# Reading an Interface: Substitutions in a Minibinder Against a TnsA Domain

The target is the N-terminal domain of a TnsA endonuclease from Nostocales. TnsA proteins help cut DNA during the movement of Tn7-like transposons.

Target sequence: MENDPEVLEYYYQLPPFKIQYKNAVGRNISHYHTPNFFVLRSTGAIWEEWKTVKALERLVLKYPGRYQKTETRHWHSLPEEAYAATYGLIYNICTNA

The binder is a 91-residue minibinder.

Starting design: MLLAKEIRRKVFGNFNVDIYGFYDPEERTIFIYVDVYVKEASERLFDRLAAEITRVIKRFLRNYNISISIAIVFDPEEEILEIDIEIDIYN

Predicted complex (target, then binder):
């Protein structure tokens, strides 16, 4: 069983949400996401996206308006973080590596 | 692939479309690409297609733990609605 005091509950089957951003040529993309994980932690309610490092390295190139690399093995999504923040939620990208 | 055929049949039966899908085991991701040949498209159409695609995927993969990403962009000069679908598989 989990013994992580920072994790209070896990939830699955999250509601889908929509973000919009521009692609590399300036066209508007409508992006619809059904996240897999919702986590209630002592620090707040968090929507987590789990991806491999290989996938994230590809996605930063394909969707630079959605995914940004900040440091080695650290990625974030400014549009999804902004969307989550309007509902008082945190959005995190997590990896298995 | 069977999922791409199911999406074509259930969602795009009345559209002129090209659809292609495959699974990448390294990323544990199903990729599905749809080009819809239309002269115009609206945000309401995007919302409806995304909801219908999501419903088909969730039912087809109901025994899997998944996340779904659907990116929709319309190119008015080529008259193509481009839909890129990525489905992450977690076990």
């Amino acid at each position: 069983m989990e013994n992580d005091p920072e994790v209070l509950e896990y939830y699955y089957q999250l509601p889908p949400f929509k973000i919009q951003y521009k692609n590399a040529v300036g066209r508007n993309i409508s992006h619809y996401h059904t996240p897999n994980f919702f986590v209630l932690r002592s620090t707040g309610a968090i929507w987590e996206e789990w991806k491999t490092v290989k996938a994230l390295e590809r996605l930063v190139l394909k969707y630079p308006g959605r995914y940004q690399k900040t440091e080695t093995r650290h990625w974030h999504s400014l549009p999804e973080e902004a969307y989550a923040a309007t509902y008082g939620l945190i959005y995190n990208i997590c990896t298995n590596a | 692939m069977l999922l791409a055929k199911e999406i074509r049949r259930k969602v795009f039966g009345n559209f002129n479309v090209d659809i292609y899908g495959f699974y990448d085991p390294e990323e544990r991701t199903i990729f599905i690409y749809v080009d819809v040949y239309v002269k115009e498209a609206s945000e309401r159409l995007f919302d409806r297609l995304a909801a219908e695609i999501t419903r088909v995927i969730k039912r087809f993969l109901r025994n899997y733990n998944i996340s779904i990403s659907i990116a929709i962009v319309f190119d008015p000069e080529e008259e193509i609605l481009e839909i890129d679908i990525e489905i992450d598989i977690y076990n």

All the structures here are modelled, and each effect on binding is calculated rather than measured at the bench.

In the starting model, binder strand 3 lies along a target strand. Ile68, Ile70 and Ile72 form backbone-to-backbone hydrogen bonds with target Thr34, Tyr32 and Ser30. Beside it, binder helix 2 places Phe46, Asp47 and Ala50 against target Tyr32, while Glu43 and Asp47 pair with target Lys18. Acidic binder residues face a basic patch: Glu26 meets Lys54, Glu27 meets Arg58, Asp84 meets Lys62, Glu86 meets both Arg58 and Lys62, and Asp88 meets Lys51. At one end, binder Tyr90 rests on target Asn36, Phe37 and Trp50. At another, binder Asp75 pairs with target Arg27.

Each candidate below is compared with the running best, which at first is this starting design.

## 1. D47L, A71Q, I72M

Problem: What happens when helix 2 takes D47L and strand 3 takes A71Q and I72M?

Solution: The calculation shows a large predicted loss, and the running best stays. Asp47 had paired with target Lys18 and hydrogen-bonded to Tyr32, Ala71 had touched His31 and Tyr63, and Ile72 had lain against Tyr32. The candidate's placement is too uncertain to read new contacts. Leucine cannot replace aspartate's charge, which may contribute, but the three substitutions are not separated.

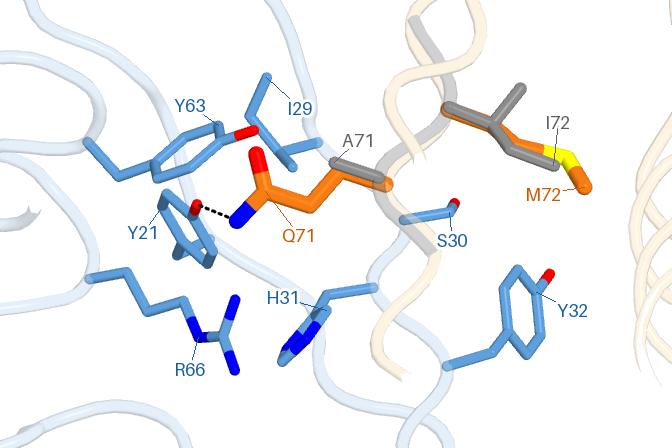
Close-up of A71Q and I72M near target Ser30, His31, Tyr32 and Tyr63, with the old side chains gray, the new ones orange and the target's residues blue. Only one of the repeated predictions is pictured each time, with dashes for its possible hydrogen bonds; the text follows the consensus of the predictions, so the two can differ.

## 2. F31H, E43A, E86T

Problem: Can the interface accommodate F31H on strand 2, E43A on helix 2 and E86T on strand 4?

Solution: It is strongly disfavored by the calculation, so the running best is unchanged. Phe31 had covered target Arg58, Glu43 had paired with Lys18 and hydrogen-bonded to Gln20 and Ser30, and Glu86 had bridged Arg58 and Lys62. No reliable new contacts can be described. Two acidic side chains facing basic residues disappear together, a plausible but unproven cause.

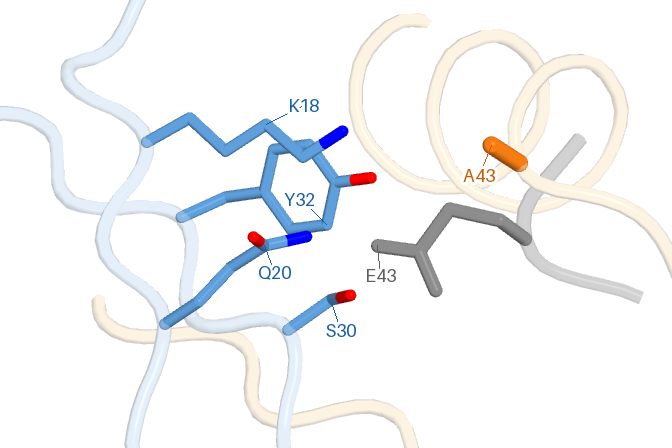
Close-up of E43A with target Lys18, Gln20, Ser30 and Tyr32.

## 3. K58Y, I66N, E86P

Problem: How does the design respond to K58Y on helix 2, I66N on strand 3 and E86P on strand 4?

Solution: Predicted binding is far weaker, and the candidate is set aside. Lys58 had only grazed target Leu14 and Thr34, and Ile66 only Asn36, whereas Glu86 had paired with Arg58 and Lys62. The new arrangement is not predicted dependably. Proline removes that charge and is often a poor fit within a strand, so E86P may matter, though the blame cannot be assigned.

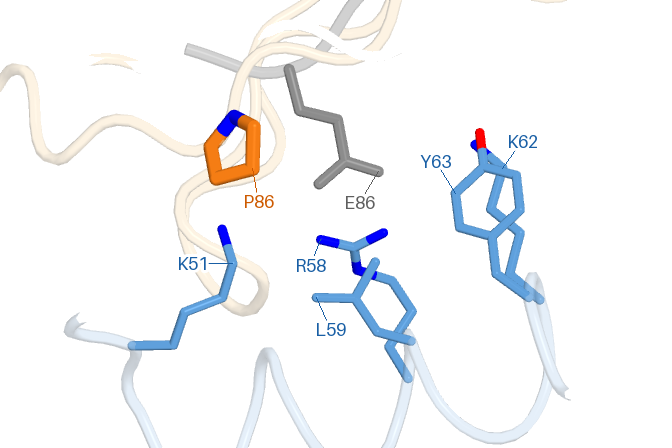
Close-up of E86P laid onto the earlier design's pose, with target Lys51, Arg58, Leu59, Lys62 and Tyr63.

## 4. F31L, F74Y, E86M

Problem: What do F31L on strand 2, F74Y in a loop and E86M on strand 4 do together?

Solution: The candidate plainly underperforms in silico, leaving the running best in place. Leu31 loses Phe31's contact with target Arg58, and Tyr74 keeps only a light touch on Arg27. Met86 brushes Lys51, Leu59 and Tyr67 but cannot form Glu86's salt bridges with Arg58 and Lys62. Nearby, Glu26 and Glu27 also lose their charge pairs. Weaker charge pairing is a reasonable inference for the loss.

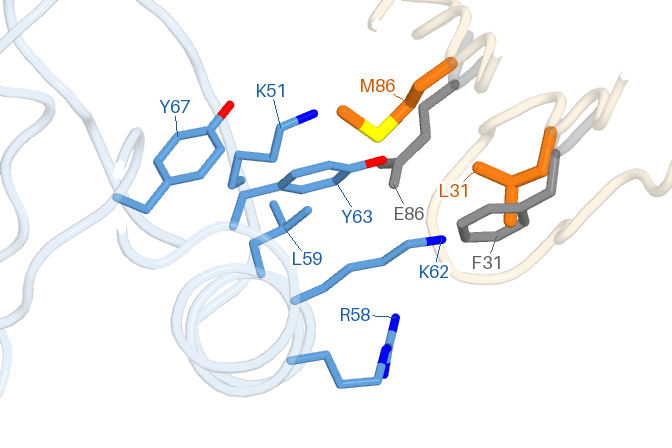
Close-up of E86M and F31L with target Lys51, Arg58, Leu59, Lys62, Tyr63 and Tyr67.

## 5. Y33F, V73L, Y90F

Problem: What follows from Y33F on strand 2, V73L on strand 3 and Y90F in the loop after strand 4?

Solution: Predicted binding is about level, and the running best is kept. Phe33 still grazes target Lys62, while Leu73 keeps Ile29 but leaves Arg27. Phe90 stays against Asn36 and Trp50, losing Phe37 and the hydrogen bond to Trp50's backbone. Phenylalanine lacks tyrosine's hydroxyl but keeps its aromatic ring, which may explain how much contact survives.

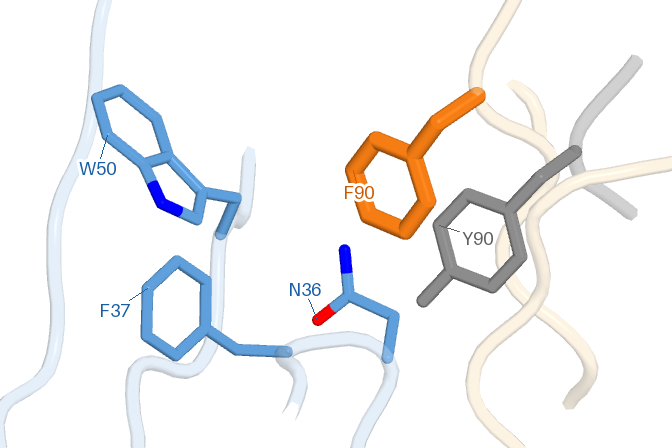
Close-up of Y90F with target Asn36, Phe37 and Trp50.

## 6. R28Y, E86K, Y90K

Problem: What is the effect of R28Y on strand 2, E86K on strand 4 and Y90K in the final loop?

Solution: A large predicted loss follows, and nothing is carried forward. Arg28 had made only slight contact with target Asn96. Glu86 had paired with Arg58 and Lys62, and Tyr90 had covered Asn36, Phe37 and Trp50. The new contacts cannot be trusted. Lysine at 86 would put positive charge near positive charge, a likely handicap, although Y90K also removes an aromatic ring.

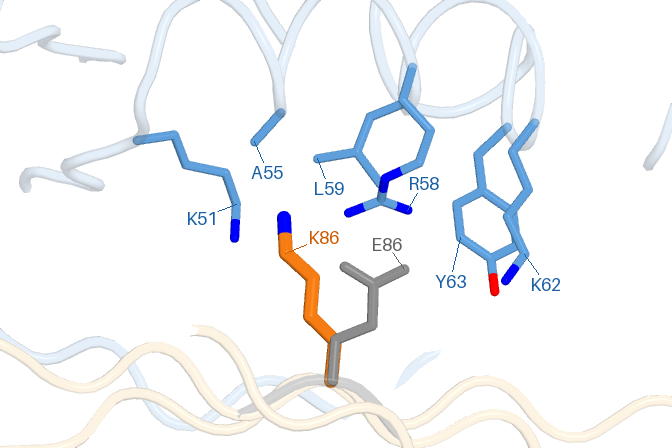
Close-up of E86K laid onto the earlier design's pose, with target Lys51, Ala55, Arg58, Leu59, Lys62 and Tyr63.

## 7. D75L

Problem: What does D75L, a lone substitution in the loop after strand 3, do?

Solution: It is strongly disfavored by the calculation, so Asp75 remains. Asp75 had touched target Arg27 and formed a salt bridge with it. Leucine is uncharged and cannot make that bridge, which probably contributes. The model gives no dependable replacement contacts, so the size of the drop is not fully explained.

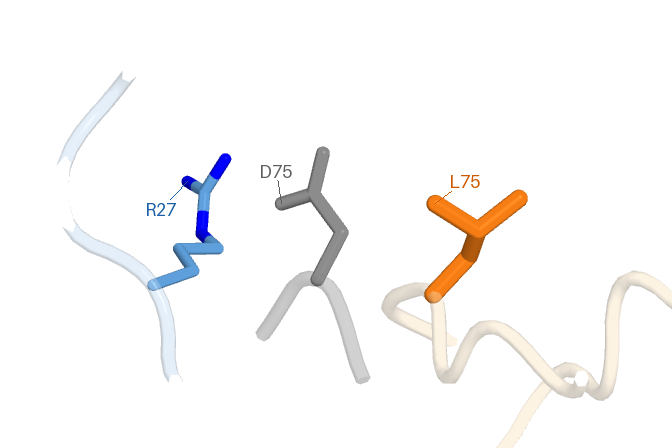
Close-up of D75L laid onto the earlier design's pose, with target Arg27.

## 8. E26D

Problem: Does E26D, which shortens an acidic side chain in a loop, alter the interface?

Solution: There is essentially no predicted change, and the running best keeps Glu26. Either residue lies against target Lys54 and forms a salt bridge with it. The shared negative charge probably explains the tolerance.

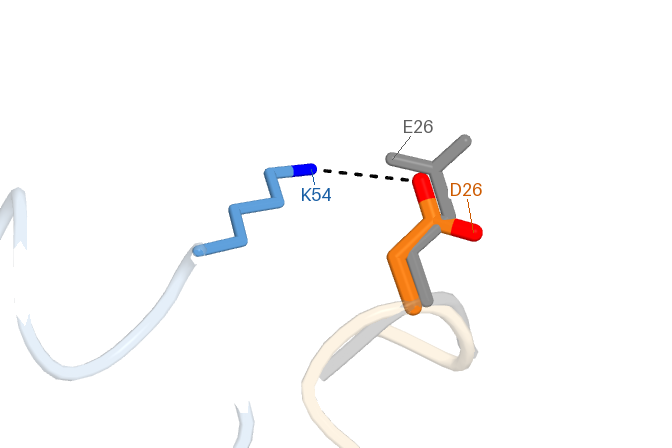
Close-up of E26D with target Lys54.

## 9. R28Y, S69P, D75E

Problem: How does the design fare with R28Y on strand 2, S69P on strand 3 and D75E in the following loop?

Solution: The candidate underperforms in silico by a wide margin and is dropped. Arg28 had barely met target Asn96, Ser69 had hydrogen-bonded to His31 and Arg66, and Asp75 had paired with Arg27. No new contact is dependable. Proline cannot offer serine's hydroxyl and can disturb a strand, so S69P is a suspect. D75E preserves charge, but its own effect is unknown.

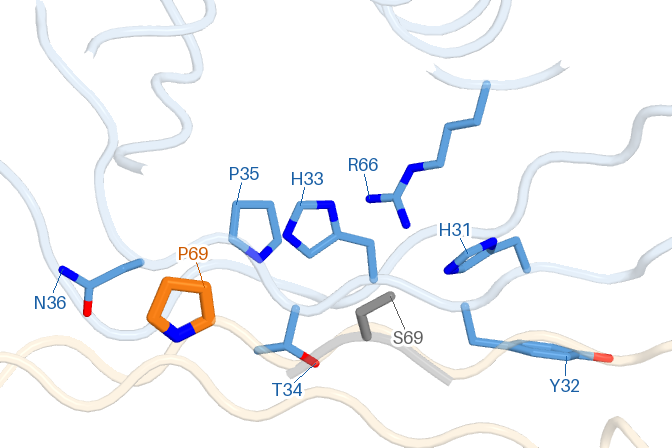
Close-up of S69P laid onto the earlier design's pose, with target His31, Tyr32, His33, Thr34, Pro35, Asn36 and Arg66.

## 10. F31W, A71V, D84S

Problem: What results from F31W on strand 2, A71V on strand 3 and D84S on strand 4?

Solution: Predicted binding is much weaker, and the running best stands. Phe31 had rested on target Arg58, Ala71 had fitted beside His31 and Tyr63, and Asp84 had paired with Lys62. The new side chains have no trustworthy placement. Serine cannot supply aspartate's charge, while tryptophan and valine add bulk; either could hurt, and the test does not distinguish them.

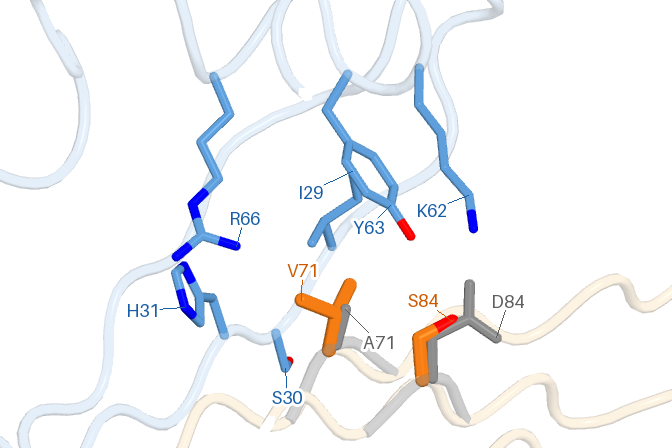
Close-up of A71V and D84S with target Ile29, Ser30, His31, Lys62, Tyr63 and Arg66.

## 11. E43M

Problem: What does E43M do on helix 2?

Solution: The prediction is nearly unchanged, so Glu43 stays in the running best. Met43 still lies along target Lys18 but loses the salt bridge and the hydrogen bonds to Gln20 and Ser30. Asp47 also loses its side-on contact with Tyr32. Methionine's long, nonpolar side chain may partly compensate by keeping contact with Lys18.

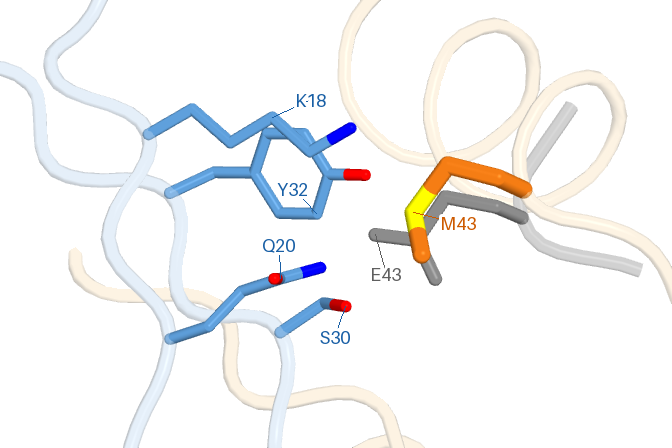
Close-up of E43M with target Lys18, Gln20, Ser30 and Tyr32.

## 12. F31L, Y33Q, D88Y

Problem: How do F31L and Y33Q on strand 2 combine with D88Y on strand 4?

Solution: The result is roughly neutral, and none of the three is adopted. Leu31 only grazes target Arg58, and Gln33 loses Tyr33's slight contact with Lys62. Tyr88 gives up the salt bridge with Lys51 but rests on it and hydrogen-bonds to Arg58. Glu27 trades its Arg58 pairing for Thr52. Tyrosine's size and hydroxyl may offset the lost charge.

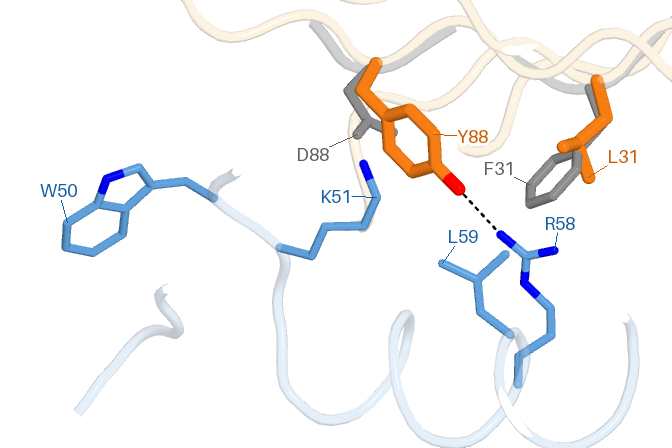
Close-up of D88Y and F31L with target Trp50, Lys51, Arg58 and Leu59.

## 13. E26D, K58L, P76G

Problem: What happens when E26D joins K58L on helix 2 and P76G in a loop?

Solution: There is a plain predicted gain, so all three substitutions enter the running best. Asp26 keeps Glu26's contacts with target Lys54. Leu58 now lies against Gln13, to which its backbone also hydrogen-bonds, while Gly76 loses a slight contact with Arg27. Thr54 newly meets Pro16, though Ala71 leaves Tyr63. Leucine's nonpolar side chain may suit this spot, but K58L and P76G are not separated.

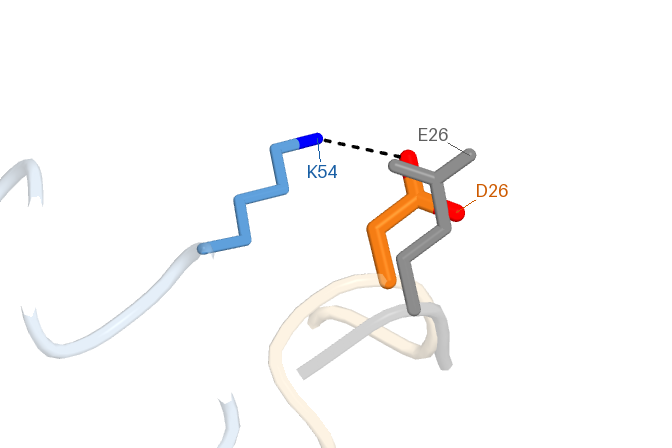
Close-up of E26D with target Lys54.

## 14. L61F, E86R, Y90L

Problem: Can the updated design take L61F on helix 2, E86R on strand 4 and Y90L in the final loop?

Solution: The calculation strongly disfavors it, and the design from candidate 13 remains. Leu61 had lightly touched target Gln13, Glu86 had paired with Arg58, and Tyr90 had rested on Trp50 and Lys51 while hydrogen-bonding to nearby backbone. New contacts are unreliable. Arginine opposite Arg58 reverses a favorable charge pairing, a likely but not isolated problem.

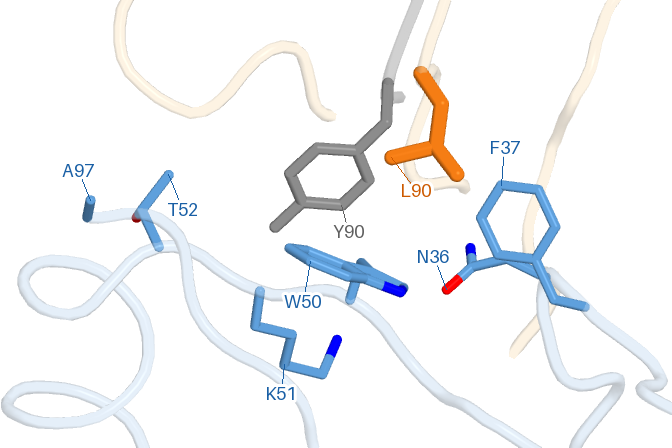
Close-up of Y90L with target Asn36, Phe37, Trp50, Lys51, Thr52 and Ala97.

## 15. S69D

Problem: What does S69D alone do on strand 3?

Solution: It brings a plain predicted loss, so Ser69 is retained. Ser69 had hydrogen-bonded to target His31, His33 and Arg66. Asp69 keeps only the His33 bond and sits near Glu49, whose like charge may be unfavorable. The binder also shifts: Ile70 now pairs with Thr34 and Ile72 with Tyr32, while Asn65 leaves Phe37.

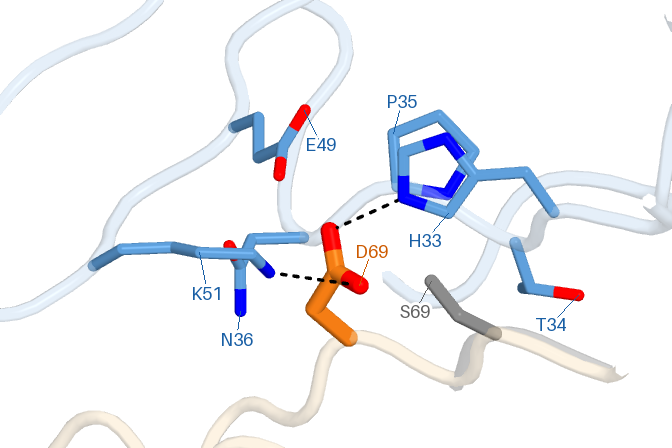
Close-up of S69D, with the old binder laid onto the new pose, and target His33, Thr34, Pro35, Asn36, Glu49 and Lys51.

## 16. L58Q

Problem: What does L58Q do at the helix 2 position changed earlier?

Solution: Predicted binding is plainly stronger, and Gln58 joins the running best. It still lies against target Gln13, and its side chain now hydrogen-bonds to Leu14's backbone. Residue 58's own backbone bond to Gln13 goes, but the backbones of Leu61 and Tyr64 gain bonds to Gln13. Glutamine's polar end, which leucine lacks, is a likely reason for the gain.

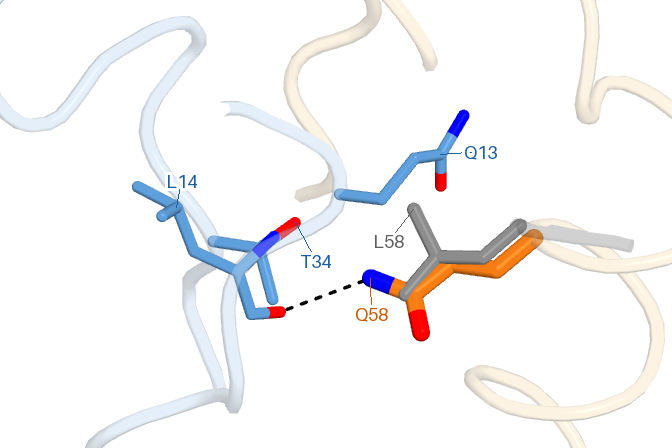
Close-up of L58Q with target Gln13, Leu14 and Thr34.

## 17. I19M, N63F, S69D

Problem: How does S69D behave alongside I19M on strand 1 and N63F in a loop?

Solution: The candidate plainly outperforms the running best in silico and replaces it. Residues 19 and 63 touch no target residue before or after. Asp69 keeps hydrogen bonds to target His31 and His33 and forms salt bridges with Lys51 and Arg66, despite nearby Glu49 and Glu80. Those pairings may outweigh the like-charge cost here. The contacts do not reveal what I19M or N63F contributes.

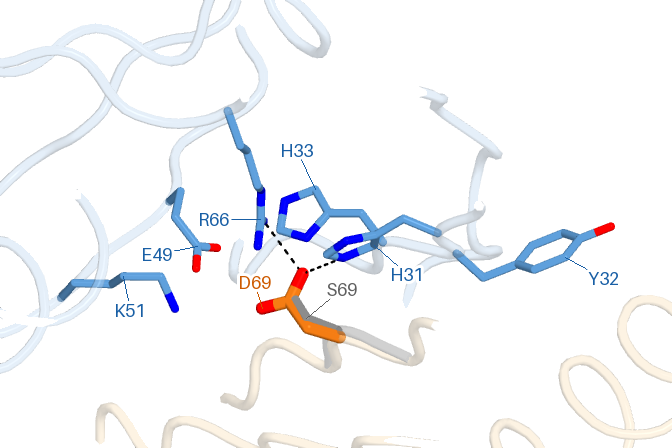
Close-up of S69D with target His31, Tyr32, His33, Glu49, Lys51 and Arg66.

## 18. V38E, F74Y, D75L

Problem: What happens with V38E, F74Y and D75L, all in loops?

Solution: A large predicted loss leaves the running best unchanged. Glu38 touches no target residue. Tyr74 keeps its backbone pairing with target Asn28 and gains a hydrogen bond to Ser30, but Leu75 only rests on Arg27, without Asp75's salt bridge. The binder shifts, and Asp26 loses Lys54. The missing charge at 75 is a plausible contributor.

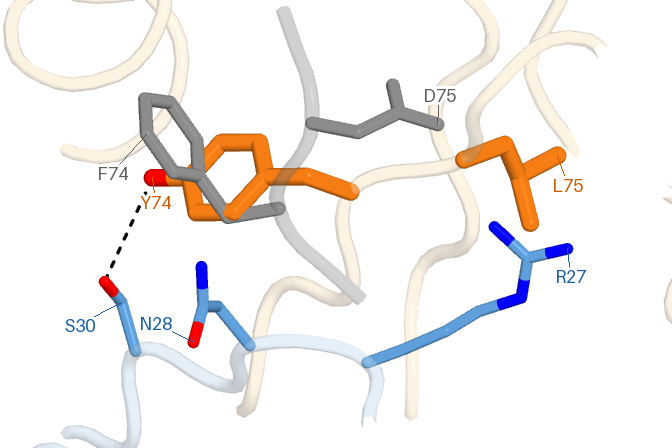
Close-up of F74Y and D75L with target Arg27, Asn28 and Ser30.

## The final design

The overall best is the design from candidate 17. It carries I19M, E26D, K58Q (reached through leucine), N63F, S69D and P76G, and shows a large predicted gain over the start.

Final design: MLLAKEIRRKVFGNFNVDMYGFYDPDERTIFIYVDVYVKEASERLFDRLAAEITRVIQRFLRFYNISIDIAIVFDGEEEILEIDIEIDIYN

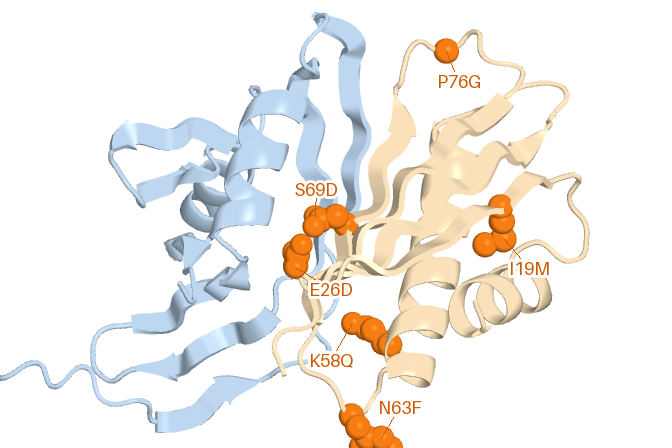
The whole final complex, with the target pale blue, the binder pale orange and the side chains that differ from the start shown as orange spheres.

## What this target wants from a binder

The predictions favor a strand whose backbone pairs with target Ser30, Tyr32 and Thr34, as binder residues 68, 70 and 72 do. Beside it, helix 2 should cover Tyr32 and present acid to Lys18. Asp47 does both, while position 43 also tolerates methionine.

Opposite the basic patch, acidic side chains are the safer choice. At position 26, aspartate and glutamate are interchangeable. At 86, every replacement tried for glutamate accompanies a loss, though always alongside other changes. Position 88 is more forgiving, since tyrosine appears in a neutral combination. Asp75 deserves particular care: leucine there is strongly disfavored even alone.

Near Gln13 and Leu14, position 58 favors glutamine, which can both touch the surface and hydrogen-bond. At 90, an aromatic ring suits Trp50 and its neighbors; phenylalanine appears in a neutral set, lysine and leucine only in losing ones.

Position 69 depends on context. Aspartate loses alone but belongs to a later gain, where it reaches Lys51 and Arg66. Avoid placing positive charge opposite Arg58 and Lys62, and treat proline within the binding strands, or larger side chains at Ala71, with caution: they appear only in losing combinations, so their separate effects remain unknown.